Mutating a minibinder against the AP complex sigma subunit

A phenylalanine on a helix of the target, the sigma subunit of a eukaryotic AP complex, offered its ring to a 66-residue helical minibinder. Nothing here was measured: the complex structures were predicted, and every effect on binding was computed from them.

Target sequence: MIRFLLIQNKLGRTRLAKYFVHYDADQRHQLEKEVHRLVIGRNVKQTNFIEFRSHKIIYRRYAGLYFTICCDLNDNELAMLEAIHLFVETLNTYFETVCELNLIFDFHKVNLICDEVFLAGEIQETSKEVIINHVSQIDKF

Starting binder: PDPDDELFLDVVEEFEDMDEDVYRRFFRRNPYIRQRMKRIAREYIARHPGEVNDDIRELAELLENA

A model of the two together, with the target as the first chain:
């Protein structure tokens, strides 16, 4: 199962955090620092996954942002990468070229899209069109 | 701390490594946000003249001219 999902900038500031397992505030802070340290140092030729303690970190860099999932060692890395890809592509479609300013000024929408893709540590929705339709309907109210 | 200053510095922090055209496009598409940030940038520079670096100046100029 997915343990947490992060969006961080290159400086390590967390723009979105979803924790599906309980961590106290100090643990969250340390995990966010450690994840940033691990992913910022990698180059484009290296794989998009890292063994981390007794878990795996799967990440993708896009538009100066790092999208990171921490999951169990027996979880499917390719499914996690495809879920990140879907999330990034959905954000990019909804915002017409997503950038970090969307996470600052439109965080509520980013969070709603995140919840459509991921729920309770599981990949929930796999259709970009369904996600965008649901999020757009919330704006009507 | 002033929440407007914190917001402005947050936006400045990302501006250093972002494509200026992305910032221009965002503010052109969001004129209310642009006006808010323009006011905040002017007030920050007035209150903190010794803390104005090149990124703050460039972002403030972008907000004025976007």
């Amino acid at each position: 199962m997915i343990r947490f999902l992060l969006i961080q900038n290159k400086l390590g500031r967390t723009r979105l955090a979803k924790y599906f397992v309980h961590y106290d505030a100090d643990q969250r802070h340390q995990l966010e620092k450690e994840v940033h340290r691990l992913v910022i140092g990698r180059n484009v030729k290296q794989t998009n996954f890292i063994e981390f303690r007794s878990h795996k970190i799967i990440y993708r860099r896009y538009a100066g942002l790092y999208f990171t999932i921490c999951c169990d060692l027996n979880d499917n890395e390719l499914a996690m990468l495809e879920a990140i890809h879907l999330f990034v592509e959905t954000l990019n479609t909804y915002f017409e070229t997503v950038c970090e300013l969307n996470l600052i000024f439109d965080f509520h929408k980013v969070n709603l899209i995140c919840d459509e893709v991921f729920l309770a540590g599981e990949i929930q929705e796999t259709s970009k069109e369904v996600i965008i339709n649901h999020v757009s309907q919330i704006d009507k109210f | 701390p002033d929440p407007d200053d914190e917001l402005f510095l947050d936006v400045v922090e990302e501006f250093e490594d972002m494509d200026e055209d992305v910032y221009r496009r965002f503010f052109r598409r969001n004129p209310y946000i642009r006006q808010r940030m323009k006011r905040i940038a002017r007030e920050y520079i007035a209150r903190h003249p010794g803390e104005v670096n090149d990124d703050i100046r460039e972002l403030a100029e972008l907000l004025e001219n976007a």

That ring, the target's Phe105, formed a hydrophobic patch with Leu101, and Glu100, Arg13 and Arg15 supplied charges nearby. Each step mutated the best design so far and was compared with it.

Step 1. Binder glutamate 14 was changed to asparagine and methionine 18 to glutamine. Glu14, in helix 1, had hydrogen-bonded to the target's Asn9 but lay against the like-charged Glu100; Met18, in a loop, had grazed Ala63, Cys99 and Glu100. Adding these mutations was predicted to tighten binding, and both were kept. Asn14 still rested on Glu100, while Gln18 made only light contacts. Relief of charge repulsion may have outweighed losing the Asn9 bond and a salt bridge from binder Asp17 to target Lys10.

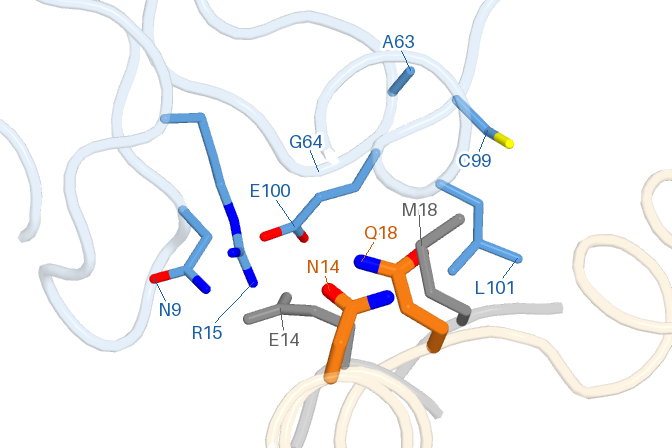
Glutamate 14 to asparagine and methionine 18 to glutamine near target Asn9, Ala63 and Glu100, with old side chains gray, new ones orange and target residues blue. The close-ups each come from a single predicted structure, whose polar contacts are dashed; a bond that most other predictions lack is treated as absent in the text.

Step 2. Asparagine 14 went to alanine, tyrosine 23 to isoleucine and phenylalanine 26 to tyrosine. Asn14 had touched the target's Glu100; in helix 2, Tyr23 had touched Leu101, and Phe26 had covered Cys99, Leu101, Asn102 and Phe105. In this variant the modelled interaction was strengthened, and all three were carried forward. Those contacts persisted, while Tyr26 gained a hydrogen bond to target Asp106 and Gln18 one to the backbone of target Ala63. The added hydroxyl plausibly helped, though its share was not isolated.

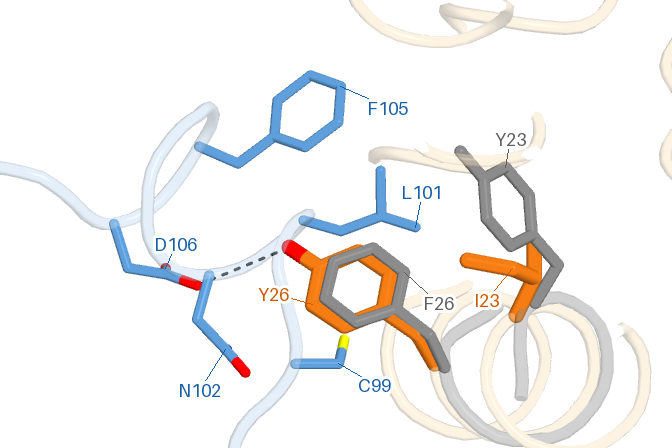
Phenylalanine 26 to tyrosine and tyrosine 23 to isoleucine beside target Leu101, Phe105 and Asp106.

Step 3. Leucine 7 became isoleucine, valine 11 asparagine and tyrosine 26 leucine. All three had rested on the target's Phe105, the latter two also on Leu101. This binder was expected to bind far less avidly than the best design so far and was dropped. It could not be placed reliably on the target. A polar side chain at 11 and no ring at 26 probably suited the hydrophobic patch poorly.

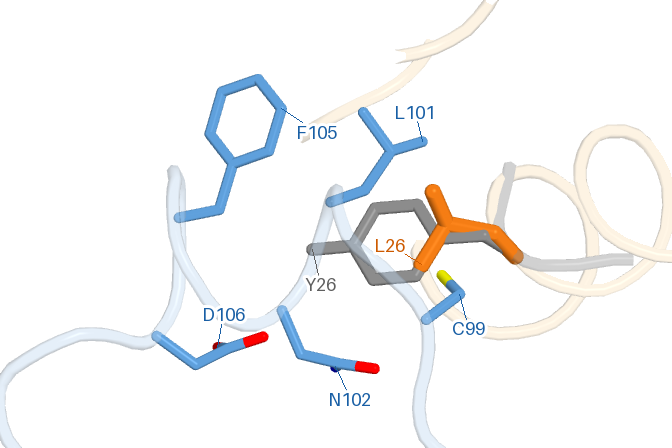
Tyrosine 26 to leucine, laid onto the earlier design's pose, by target Leu101, Phe105 and Asp106.

Step 4. Isoleucine 23, which lay on the target's Leu101, was changed to valine, and arginine 36, which brushed Phe105 from helix 3, to methionine. The pair made no real difference to predicted binding and was not kept. Val23 still reached Leu101, and Met36 remained peripheral, so little had changed chemically at the interface.

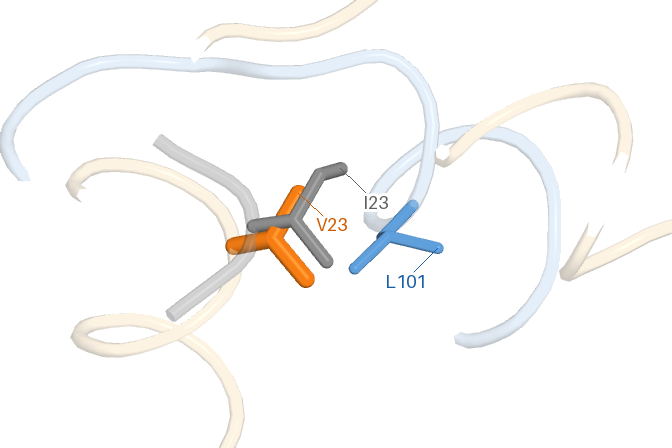
Isoleucine 23 to valine beside target Leu101.

Step 5. Aspartate 17 and glutamate 58 each went to glycine. Asp17, at the end of helix 1, had hydrogen-bonded to the target's Asn9 and touched Lys10 and Leu11, but sat near Glu100; Glu58, in helix 4, had no lasting target contact. The computed interaction was strengthened, and this became the best design so far. Gly17 only skimmed Lys10 and Gly64, and Gly58 stayed clear. Removing another acid from beside Glu100 was a likely reason, although the mutations were not tested apart.

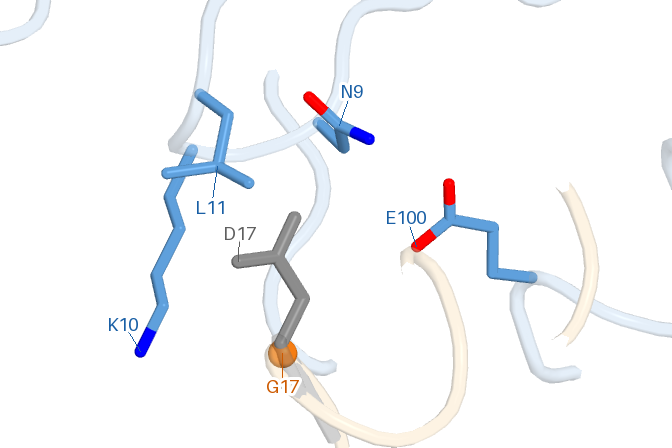
Aspartate 17 to glycine near target Asn9, Lys10, Leu11 and Glu100.

Step 6. Asparagine 53, in a loop, became threonine, and arginine 57, in helix 4, leucine. Neither had engaged the target. The binder was expected to hold on about as well as before, and neither mutation was retained. The new side chains also lay outside the interface.

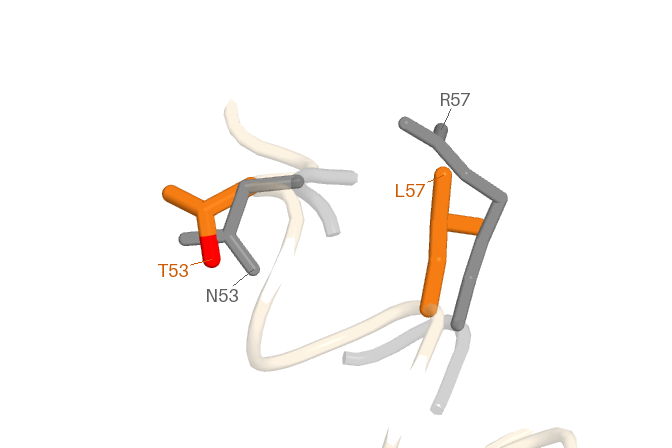
Asparagine 53 to threonine and arginine 57 to leucine, with no target residue close enough to draw.

Step 7. Leucine 7 was changed to alanine and aspartate 10 to glutamate. Leu7 had leaned on the target's Phe105; Asp10 had formed salt bridges with Arg13 and Arg15 and a backbone hydrogen bond with Arg15. Adding these mutations was predicted to weaken binding, so they were discarded. Ala7 fell short of Phe105, and Glu10 kept only the Arg15 salt bridge. Either loss could have mattered: an equal charge on a longer side chain need not find the same partners.

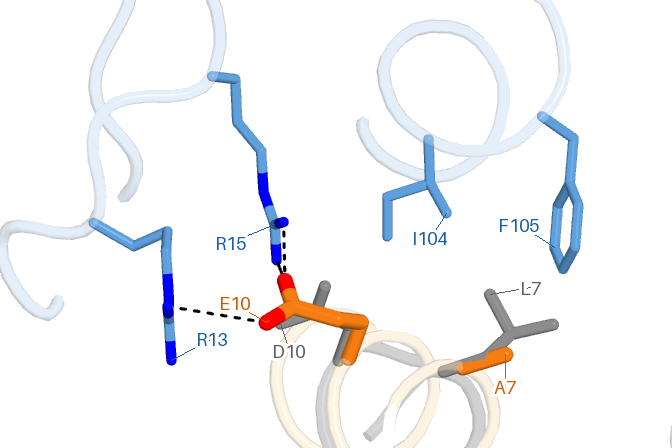
Aspartate 10 to glutamate and leucine 7 to alanine near target Arg13, Arg15 and Phe105.

Step 8. Aspartate 10 went to leucine, phenylalanine 27 to arginine and arginine 36 to lysine. Asp10 had paired with the target's arginines, Phe27 had lain on Leu101, and Arg36 had grazed Phe105. The modelled interaction was greatly weakened, and the variant was rejected. No dependable binding arrangement emerged. Putting a hydrocarbon by the arginines and a charge by Leu101 probably mismatched both surfaces.

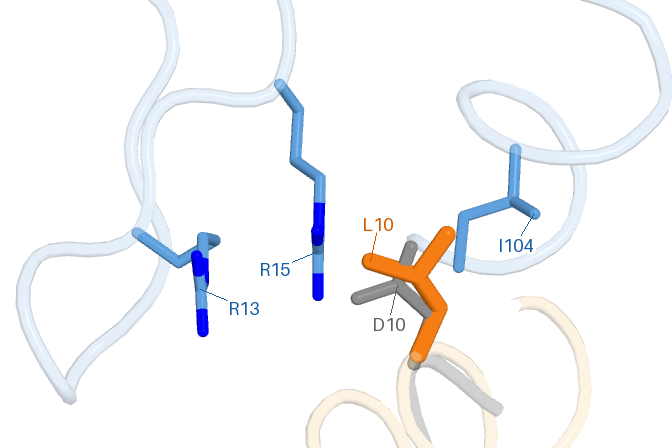
Aspartate 10 to leucine near target Arg13, Arg15 and Ile104.

Step 9. Isoleucine 23, on the target's Leu101, became valine, and aspartate 55, outside the interface, serine. This binder was expected to bind about as avidly as the best design so far, which stayed in place. Val23 again met Leu101, suggesting that either branched side chain sufficed. Binder Val11 slipped off Leu101, and binder Arg25 lost a hydrogen bond to target Thr97, without evident cost.

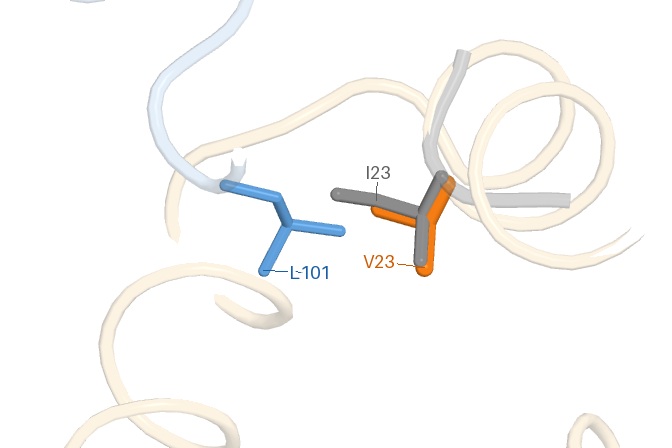
Isoleucine 23 to valine against target Leu101.

Step 10. Leucine 7 was changed to methionine, aspartate 10 to glutamate and phenylalanine 27 to leucine. They had contacted the target's Phe105, arginine pair and Leu101, respectively. Together the mutations made predicted binding much weaker and were set aside. Met7 still reached Phe105, but Glu10 again missed Arg13, and Leu27 lost Leu101. Binder Glu13 and Arg25 also lost their hydrogen bonds to target Asn9 and Thr97. The polar and hydrophobic contacts seemed to have loosened together.

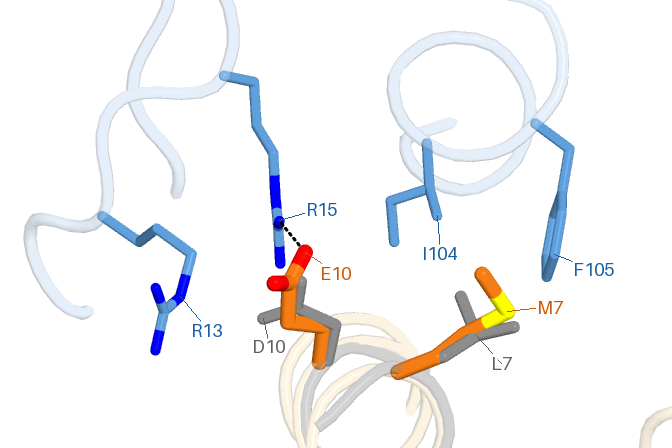
Aspartate 10 to glutamate and leucine 7 to methionine near target Arg13, Arg15, Ile104 and Phe105.

Step 11. Alanine 41, in helix 3, went to serine, and aspartate 54, in helix 4, to proline. Neither had touched the target consistently. The computed interaction was preserved, and the pair was not adopted. Both positions remained out of contact, which probably explained the tolerance.

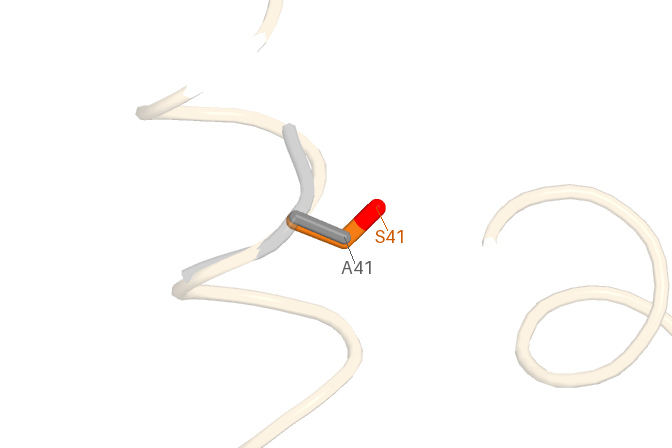
Alanine 41 to serine, with no target residue near enough to show.

Step 12. Glutamate 13 became aspartate, tyrosine 26 phenylalanine and methionine 37 serine. Glu13 had bridged both target arginines, touched Leu11 and hydrogen-bonded to Asn9; Tyr26 had bonded to Asp106, and Met37 had rested on Phe105. The binder was expected to bind less avidly and was dropped. Asp13 kept Asn9 and Arg15 but lost Arg13 and Leu11. Phe26 kept its packing without the hydrogen bond, and Ser37 hardly reached Phe105. Each trimmed side chain gave something up, so none could be singled out.

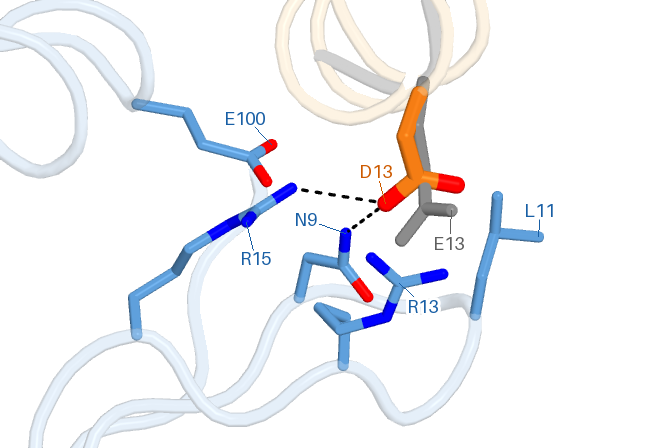
Glutamate 13 to aspartate near target Asn9, Leu11, Arg13 and Arg15.

Step 13. Valine 22 was changed to threonine, aspartate 55 to serine and isoleucine 56 to alanine. Only Val22 had a target partner, Cys99. Adding these mutations left predicted binding about the same, and none was kept. Thr22, similar in shape to valine, still sat on Cys99. As in step 9, binder Val11 and Arg25 lost their contacts with target Leu101 and Thr97.

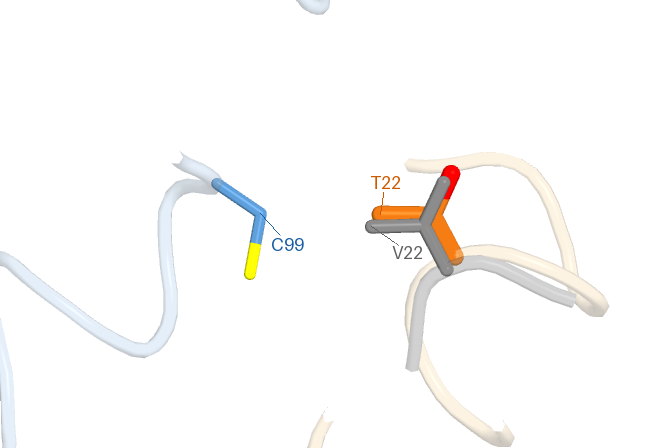
Valine 22 to threonine beside target Cys99.

Step 14. Aspartate 10 went to tryptophan, phenylalanine 27 to leucine and arginine 29 to glutamine. Asp10 had engaged the target's arginines and Phe27 its Leu101, while Arg29 had held Glu96 by a salt bridge and a hydrogen bond to its backbone. The modelled interaction was sharply weakened, and the variant was discarded. Trp10 kept the backbone bond with Arg15 and met Ile104, but could form no salt bridges. Leu27 again missed Leu101, and Gln29 only brushed Glu96. The new packing apparently could not replace these losses.

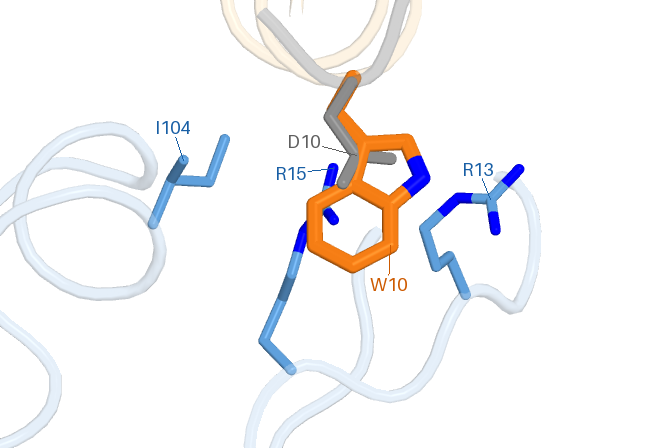
Aspartate 10 to tryptophan near target Arg13, Arg15 and Ile104.

Step 15. Glutamine 18 became glutamate and histidine 48 asparagine. Gln18 had hydrogen-bonded to the backbones of the target's Ala63 and Glu100; His48 lay in a loop outside the interface. This binder was expected to match the best design so far, and did not replace it. Glu18 kept only the Glu100 bond and brought a like charge near that residue, while binder Asp10 lost its bridge to target Arg13. The contacts did not explain why this cost so little.

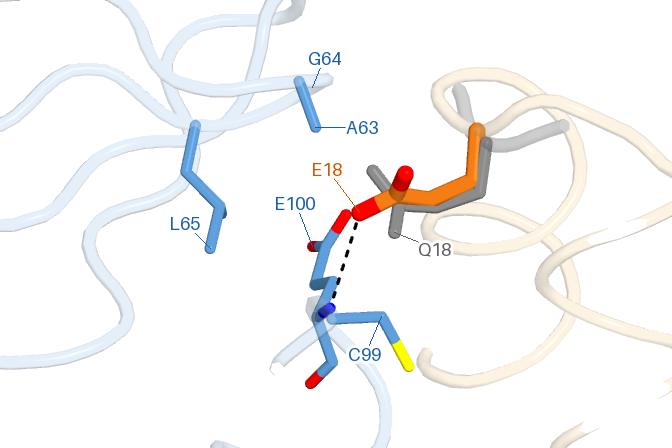
Glutamine 18 to glutamate near target Ala63, Gly64 and Glu100.

Step 16. Aspartate 10 was changed to threonine, valine 22 to phenylalanine and arginine 36 to isoleucine. Asp10 had bridged the target's arginines, Val22 had touched Cys99, and Arg36 had skimmed Phe105. These mutations were predicted to weaken binding greatly and were rejected. Thr10 exchanged both arginines for Ile104, Phe22 spread onto Thr97, and Ile36 lost contact. The hydrogen bonds from binder Glu13 and Arg25 also disappeared. The missing acid was a likely cause, though the bulkier Phe22 may have contributed.

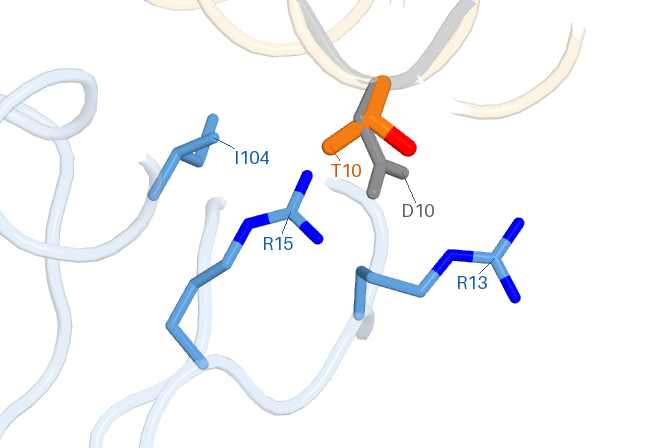
Aspartate 10 to threonine near target Arg13, Arg15 and Ile104.

Step 17. Glycine 17 went to alanine and glutamine 18 to methionine. Gly17 had grazed the target's Lys10 and Gly64, and Gln18 had bonded to the backbones of Ala63 and Glu100. The computed interaction was essentially preserved, and the pair was not taken up. Ala17 settled on Asn9 and Leu11, and Met18 on Cys99, Glu100 and Leu101. This packing may have offset the hydrogen bonds lost by Gln18 and binder Glu13.

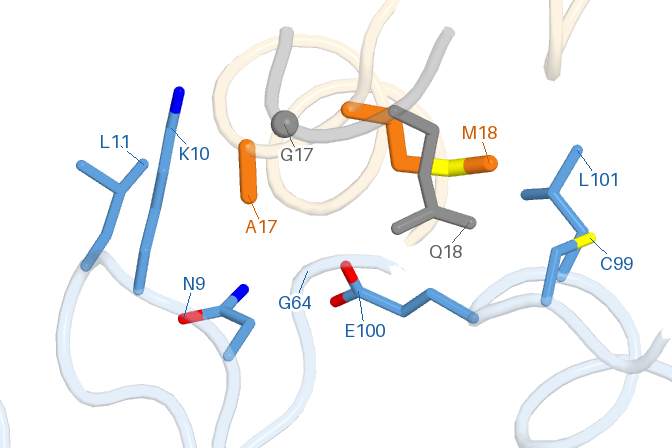
Glycine 17 to alanine and glutamine 18 to methionine near target Asn9, Leu11, Cys99 and Glu100.

The best design overall came from step 5, carrying Ala14, Gly17, Gln18, Ile23, Tyr26 and Gly58. It had a confidently modelled interface and was predicted to bind far better than the starting binder.

Final binder: PDPDDELFLDVVEAFEGQDEDVIRRYFRRNPYIRQRMKRIAREYIARHPGEVNDDIRGLAELLENA

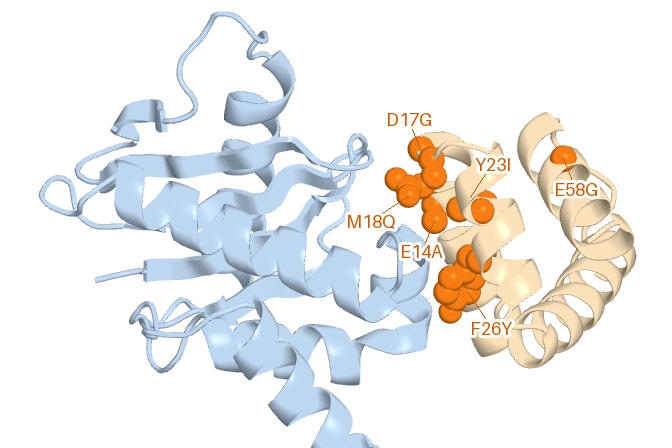
The final complex, with the target pale blue, the binder pale orange and side chains that differ from the start as orange spheres.

The predictions favored covering the target's Leu101 and Phe105 with hydrophobic side chains at binder positions 7, 11, 23, 27, 33 and 37, plus a tyrosine at 26 that also reached Asp106. Beside this patch, they favored Asp10 and Glu13 facing the target's Arg13 and Arg15, Arg29 facing Glu96, and small uncharged residues at 14 and 17 near Glu100. Positions 18 and 23 allowed some variety, as did the remote positions tested.

They argued against acids at 14 and 17, shortened or polar residues over the hydrophobic patch, and replacing Asp10 or Phe27. Every variant altered at 10 or 27 fared worse, though always alongside other mutations, so the individual importance of those positions remained an inference.